Scientist: The target is a SnoaL-like domain-containing protein: MSLSSTAEAIKHYKVTFNWKTGFESWSKVPTTMNYHMLAPNLGLEATGADEIRDIIFGFCTENELEQELVDIIEHGQYVTCMLNLKTKSGDSIQCVEVFLLDEEGRVDKIWAL

The starting minibinder is: MKLVSVFKGEEAIMYKLVDPEDPDNIVIYIMDVKSGDPDIFLMINYDFKKKKLKVGEITREELEELINS

Structure prediction before any mutation:
């Protein structure tokens, strides 16, 4: 099954992610103005680009987070990424991220599970 | 599979189920889909040891069987 243009942009962001400079490719992913991100296992939540940059991307920078995209599946309005993460302390973390797309293909909600 | 948490957000309810014999690695998340059918749910099933991800839909009847079994 082929990915939508937004799912391809998400894949590109995950594949090119670099905590030093990598948030630039996120700007190519279309989002709604007030999109919401929730990471319930980490107690992190943010709404909109400014808050997500400060809280979520700050977390990535603080931990010097590295990530590997293991798989990506698009089903209906949902894009799901299976990820292996590694922190600067050497901890390995397995994570799944789910992106909800609106009718225009823009990311409106993100869950980091 | 055992239901271990229910997260209730403004637009979605999410159920988390784990395999009690390997709860850190074998997980199912089930969420309301934003659609016109209230009896259809998104199911995200993953196994981190096998690096296997499955995404699909289940019915309310199937969700109730998973939770109540």

All structures and binding outcomes here are computational predictions, and none has been measured.

What happens with P20E and N45S in the binder?

Colleague: Predicted binding is stronger, and this variant becomes the parent. Neither position 20, in a loop, nor 45, on strand 4, keeps in contact with the target before or after. The binder shifts, bringing its F7 against target P40, Y29 against V96 and M31 against L113, while losing some packing at I44, Y46 and F48. The benefit seems indirect, and neither swap can be credited alone.

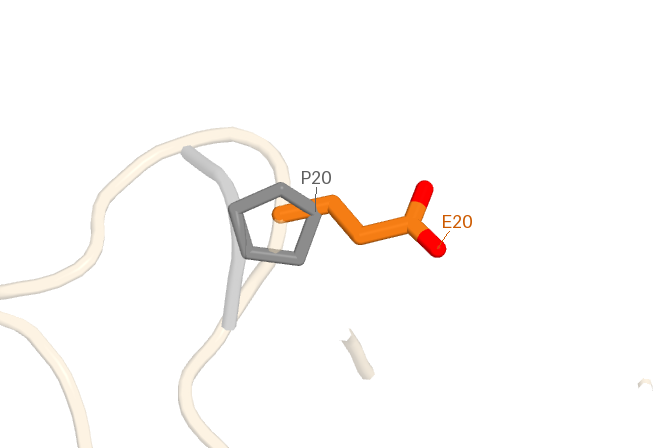
P20E, with the old binder overlaid on the new pose and no target residue near enough to draw; close-ups show old side chains in gray, new ones in orange and target residues in blue. The close-ups each come from a single predicted structure, whose polar contacts are dashed; the text goes by what most predictions agree on, which may be fewer bonds.

Scientist: What about Y46I on strand 4 with L53N on strand 5?

Colleague: The modelled interaction gets much weaker, so both are dropped. Binder L53 lies against target D71, I73, T80, C81 and M82. Asparagine keeps the backbone hydrogen bond to D71 but packs only against I73. Position 46 meanwhile trades target V70 for V96. A polar amide probably suits this largely nonpolar patch poorly, though either swap could contribute.

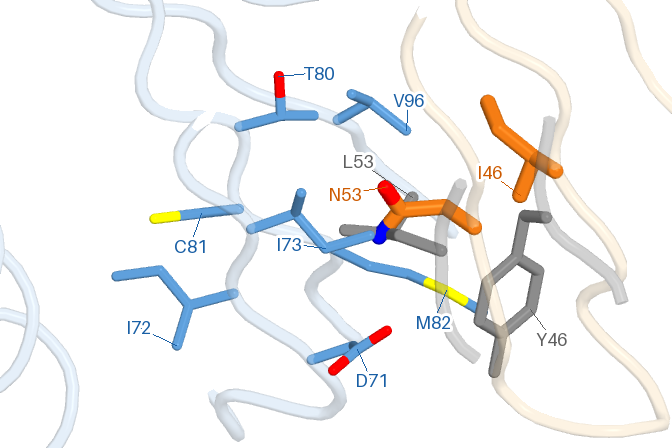
L53N and Y46I, with target D71, I73, T80, C81, M82 and V96.

Scientist: And I26R, on strand 3?

Colleague: Predicted affinity is about the same, and the parent stays. Neither isoleucine nor arginine makes a lasting contact with the target, which may be why such a different side chain is tolerated.

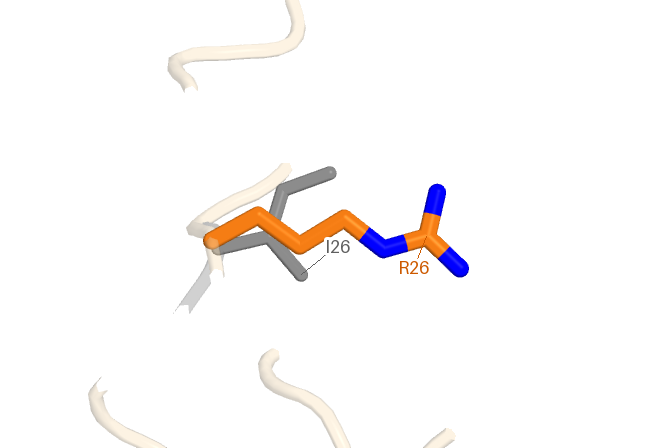
I26R, with no target residue close enough to draw.

Scientist: How do V33I on strand 3 and V55A on strand 5 fare together?

Colleague: They leave predicted binding essentially unchanged and aren't kept. The larger I33 reaches target W111 as well as Y78. A55 still touches target H75 but loses the backbone hydrogen bond to it. Binder E57 also lets go of that histidine while L42 and I44 move against it, so gains and losses may cancel.

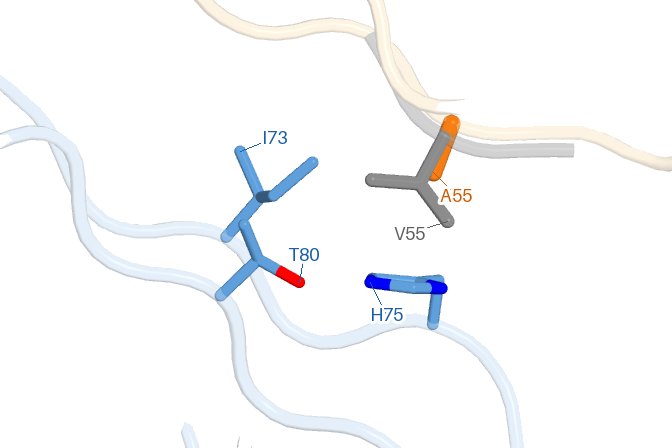
V55A, with target I73, H75 and T80.

Scientist: What does the loop swap E11Q do?

Colleague: The modelled interaction holds steady, so E11 stays. In this parent the glutamate only grazes target H36, and glutamine grazes H36 and K109. With so little contact, removing the charge plausibly costs little.

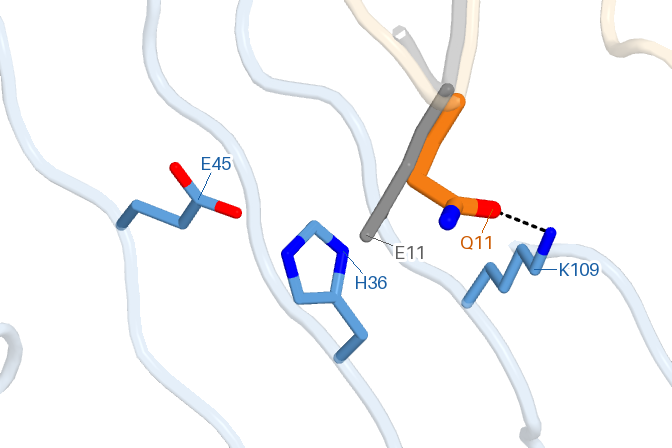
E11Q, with target H36, E45 and K109.

Scientist: And V55A by itself?

Colleague: There is no real change in predicted affinity, and the parent stands. Target H75 again loses its bonds to binder positions 55 and 57 and gains contact with L42, while binder V33 leaves target Y78. Those hydrogen bonds appear dispensable here, and the comparison suggests V33I adds little to the earlier pair.

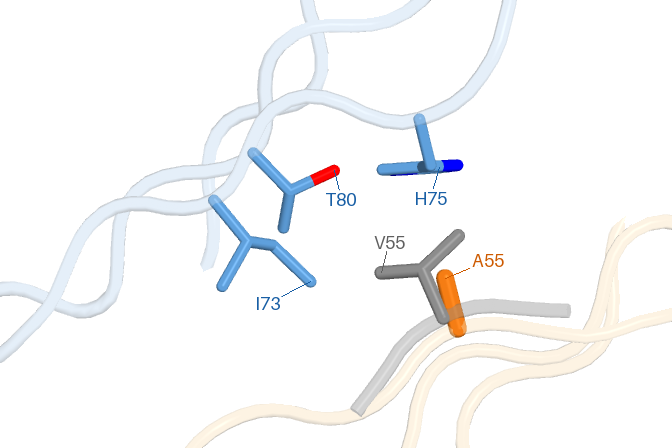
V55A alone, with target I73, H75 and T80.

Scientist: What comes of I40R, on strand 4?

Colleague: Predicted binding is much stronger, making this the new parent. Neither side chain has a persistent target contact, so direct contacts don't explain it. Elsewhere, binder D32 forms a salt bridge with target K109, I28 meets L113 and Y46 meets V96, while binder Y29 and M31 lose packing. The arginine may influence how the sheet sits, or complement the target's overall negative charge, but both ideas are conjecture.

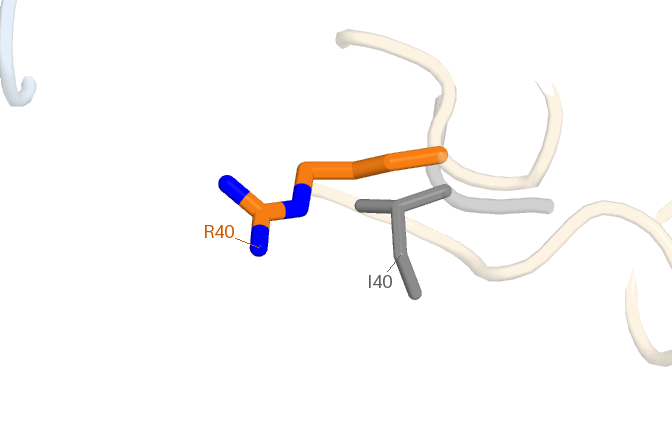
I40R, with no target residue within drawing distance.

Scientist: How about K54S, on strand 5?

Colleague: Predicted affinity is far lower, so K54 is retained. Both side chains merely brush target I73, which offers no local explanation. The contacts that arrive with I40R disappear, and the earlier ones at binder Y29 and M31 return. The arrangement seems sensitive to residues that hardly meet the target.

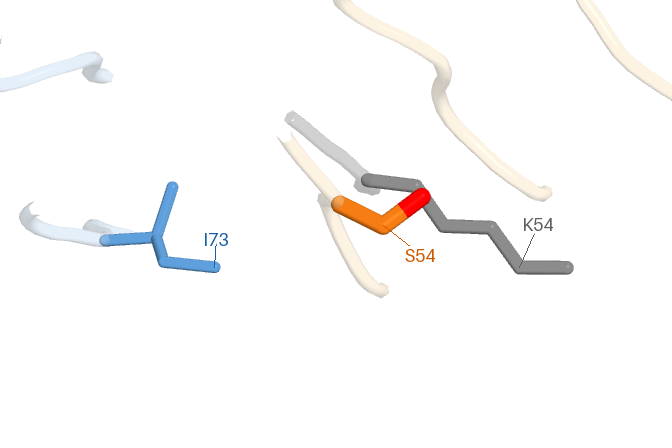
K54S, with target I73.

Scientist: What if L42S on strand 4 is combined with L53V?

Colleague: That makes the modelled interaction much weaker, and neither is carried forward. Binder position 42 exchanges packing against target Y78 and V98 for a hydrogen bond to H75. The shorter V53 still reaches target D71 and I73, but not T80 or M82, and the pose shifts. Lost nonpolar coverage is a likely cause, in line with the L53N variant, though neither variant isolates position 53.

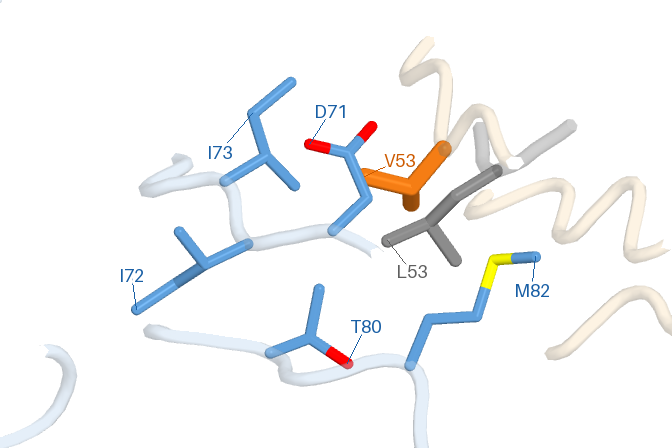
L53V, with target D71, I72, I73, T80 and M82.

Scientist: And Y46F, which removes a hydroxyl?

Colleague: Predicted binding is far weaker, and the parent keeps its tyrosine. Either ring rests on target V96, but the binder repositions: its M14 leaves target W111, I28 leaves L113, and D32 loses the bridge to K109. The hydroxyl has no evident hydrogen bond partner on the target, so why it matters is unclear.

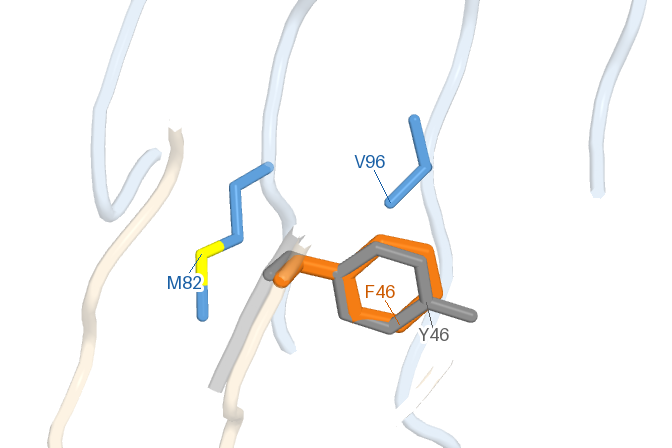
Y46F, with target M82 and V96.

Scientist: What about S35D, in a loop, together with V55H?

Colleague: The pair gives much lower predicted affinity and is set aside. In this parent V55 sits against target I73, H75 and T80. Histidine adds E74 and Y78, with hydrogen bonds to T80 and the H75 backbone. D35 loses serine's faint contact with target K109, and binder D32's salt bridge goes too. Burying a bulkier polar group or adding negative charge could be responsible. Either way, extra contacts needn't mean a better design.

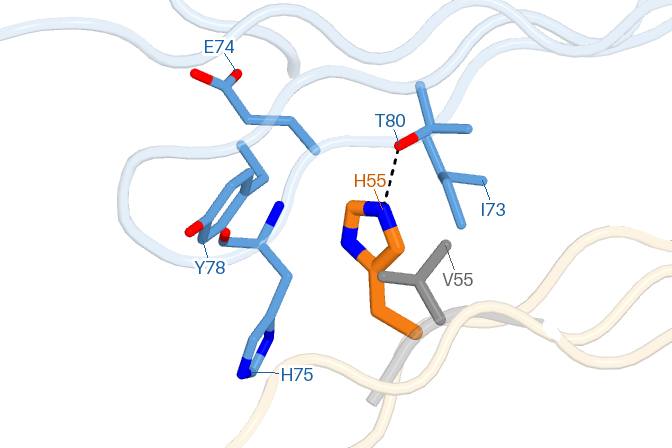
V55H, with target I73, E74, H75, Y78 and T80.

Scientist: How does F7L, on strand 1, turn out?

Colleague: The modelled interaction weakens sharply, so F7 remains. Its ring spans target L38 and P40, whereas leucine reaches only P40. With no other contacts changing, this nonpolar patch probably needs the breadth of the ring.

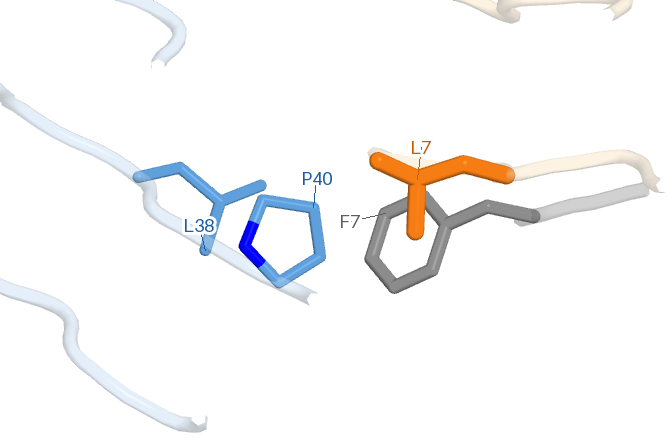
F7L, with target L38 and P40.

Scientist: And M14I, on strand 2?

Colleague: Predicted affinity is higher, and this variant takes over as parent. Isoleucine keeps methionine's contacts with target W111 and L113 but gives up P40. The pose shifts, so binder E11 now hydrogen bonds to target H36 and lies against K109, and Y29 regains target V96. A beta-branched residue suits a strand and may seat the sheet differently. The contacts gained with I40R vanish, including D32's salt bridge, so they are apparently not essential.

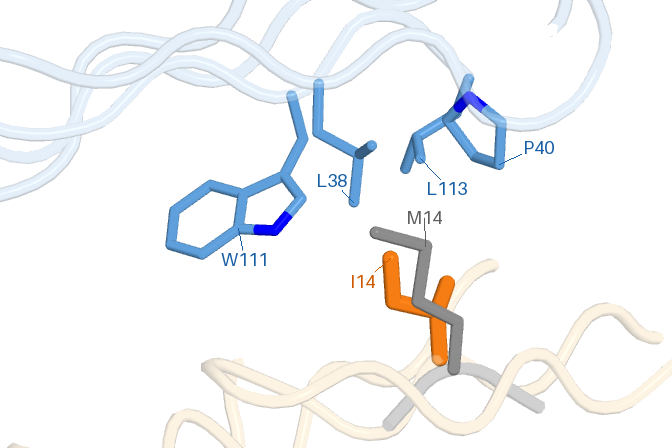
M14I, with target L38, P40, W111 and L113.

Scientist: What does F7G do in this parent?

Colleague: It weakens predicted binding and isn't kept. With no side chain, glycine loses both target L38 and P40, again suggesting that covering them matters. The penalty is smaller than for F7L, but the parents differ, so this doesn't rank glycine above leucine.

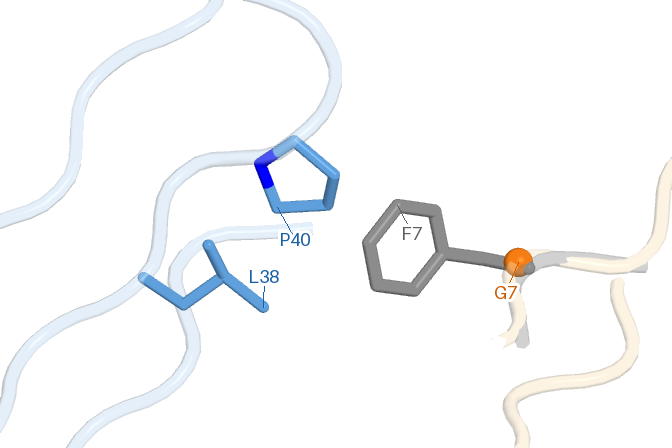
F7G, with target L38 and P40.

Scientist: And F7L paired with the loop swap F48M?

Colleague: Predicted affinity is lower, so the parent is unchanged. Leucine again misses target L38, while methionine preserves position 48's contact with target Q94. Binder L53 also loses its backbone bond to target D71 and its contact with C81. F7L is the likelier cause, given its result alone, but the effect of F48M can't be separated.

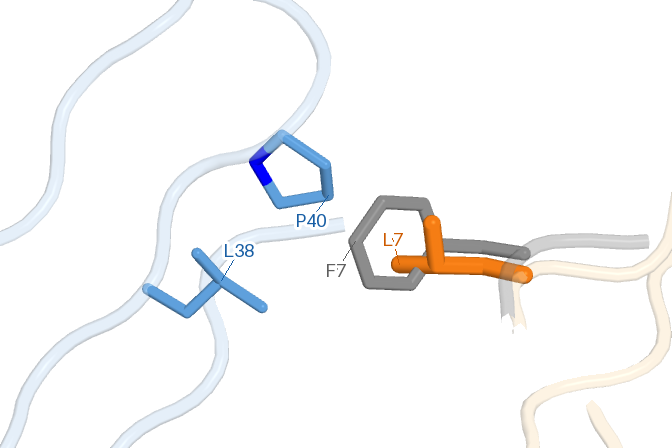
F7L from the paired variant, with target L38 and P40.

Scientist: What happens with E11T plus M31W on strand 3?

Colleague: The modelled interaction gets far weaker, and both are discarded. Threonine touches target K109 and hydrogen bonds to W111, but lacks glutamate's bond to H36 and salt bridge with K109. Binder M31 nestles against target V98 and W111, whereas tryptophan finds no stable contact. The binder moves, and its I14, Y29 and V33 each lose packing. The indole may be too bulky, and the lost charge pairing may add to the cost.

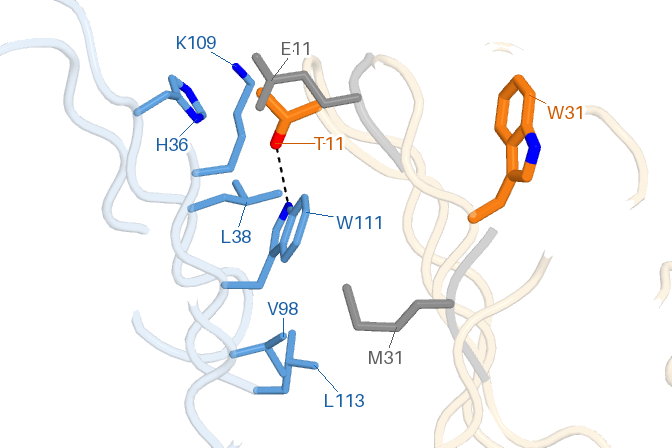
E11T and M31W, with target H36, L38, V98, K109, W111 and L113.

Scientist: How about E11L alone?

Colleague: Predicted binding is weaker, so glutamate stays. Leucine still lies against target H36 and K109 but can form neither the hydrogen bond nor the salt bridge, and binder L53's backbone bond to target D71 is lost too. Since E11Q is neutral in the earlier pose, glutamate seems to matter once it is placed to reach these partners.

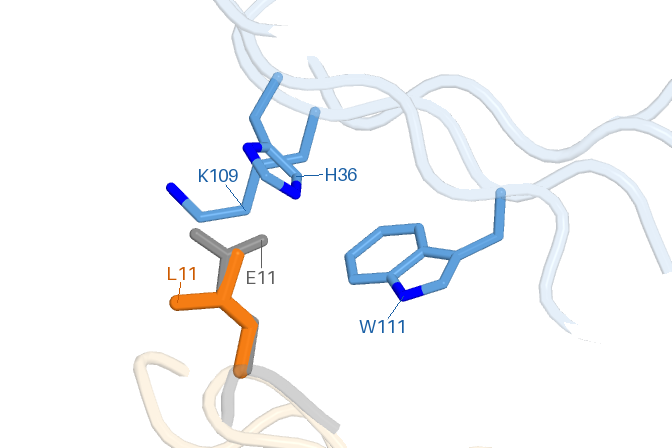
E11L, with target H36, K109 and W111.

Scientist: And L42Y?

Colleague: Predicted affinity hardly moves, and the parent keeps L42. Tyrosine retains target Y78, adds H75 and V98, and hydrogen bonds to T80, while binder E57 loses its bond to H75. There appears to be room for a ring, but no net benefit.

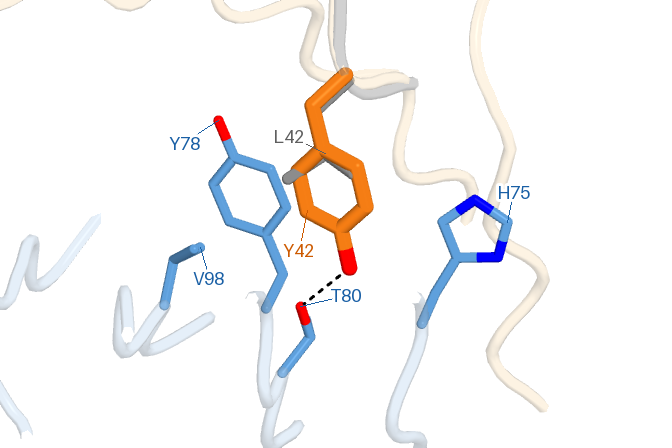
L42Y, with target H75, Y78, T80 and V98.

Scientist: Which design is best overall?

Colleague: The one carrying M14I, P20E, I40R and N45S. Its predicted binding is much stronger than the starting design's, and its interface is modelled with confidence. Its sequence is: MKLVSVFKGEEAIIYKLVDEEDPDNIVIYIMDVKSGDPDRFLMISYDFKKKKLKVGEITREELEELINS

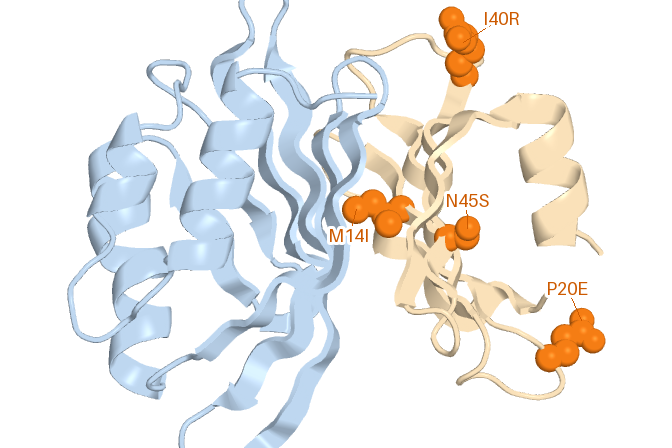
The final complex, with the target in pale blue, the binder in pale orange and side chains that differ from the start as orange spheres.

Scientist: So what does this target want from a binder?

Colleague: The predictions favor a largely nonpolar sheet laid across the target's strands. On one side, that means phenylalanine at binder position 7 over target L38 and P40, isoleucine at 14 against W111 and L113, and a flexible methionine at 31 against V98 and W111. Glutamate at 11 pairs with target H36 and K109 when the pose allows. In the middle, binder Y29 and I44 cover target V96, while V33 and L42 cover Y78. On the other side, the predictions favor tyrosine at 46 by target V70 and M82, and leucine at 53, which reaches I73, T80 and M82 while its backbone bonds to D71.

Alanine at 55 and tyrosine at 42 are tolerated in their respective parents. The swaps to avoid are smaller residues at 7, leucine for an engaged E11, Y46F and K54S. With less certainty, since they come from paired swaps, so are shorter or polar replacements for L53, serine at 42, tryptophan at 31 and histidine at 55. The predictions also favor arginine at 40, which has no lasting target contact, so positions outside the interface deserve attention too.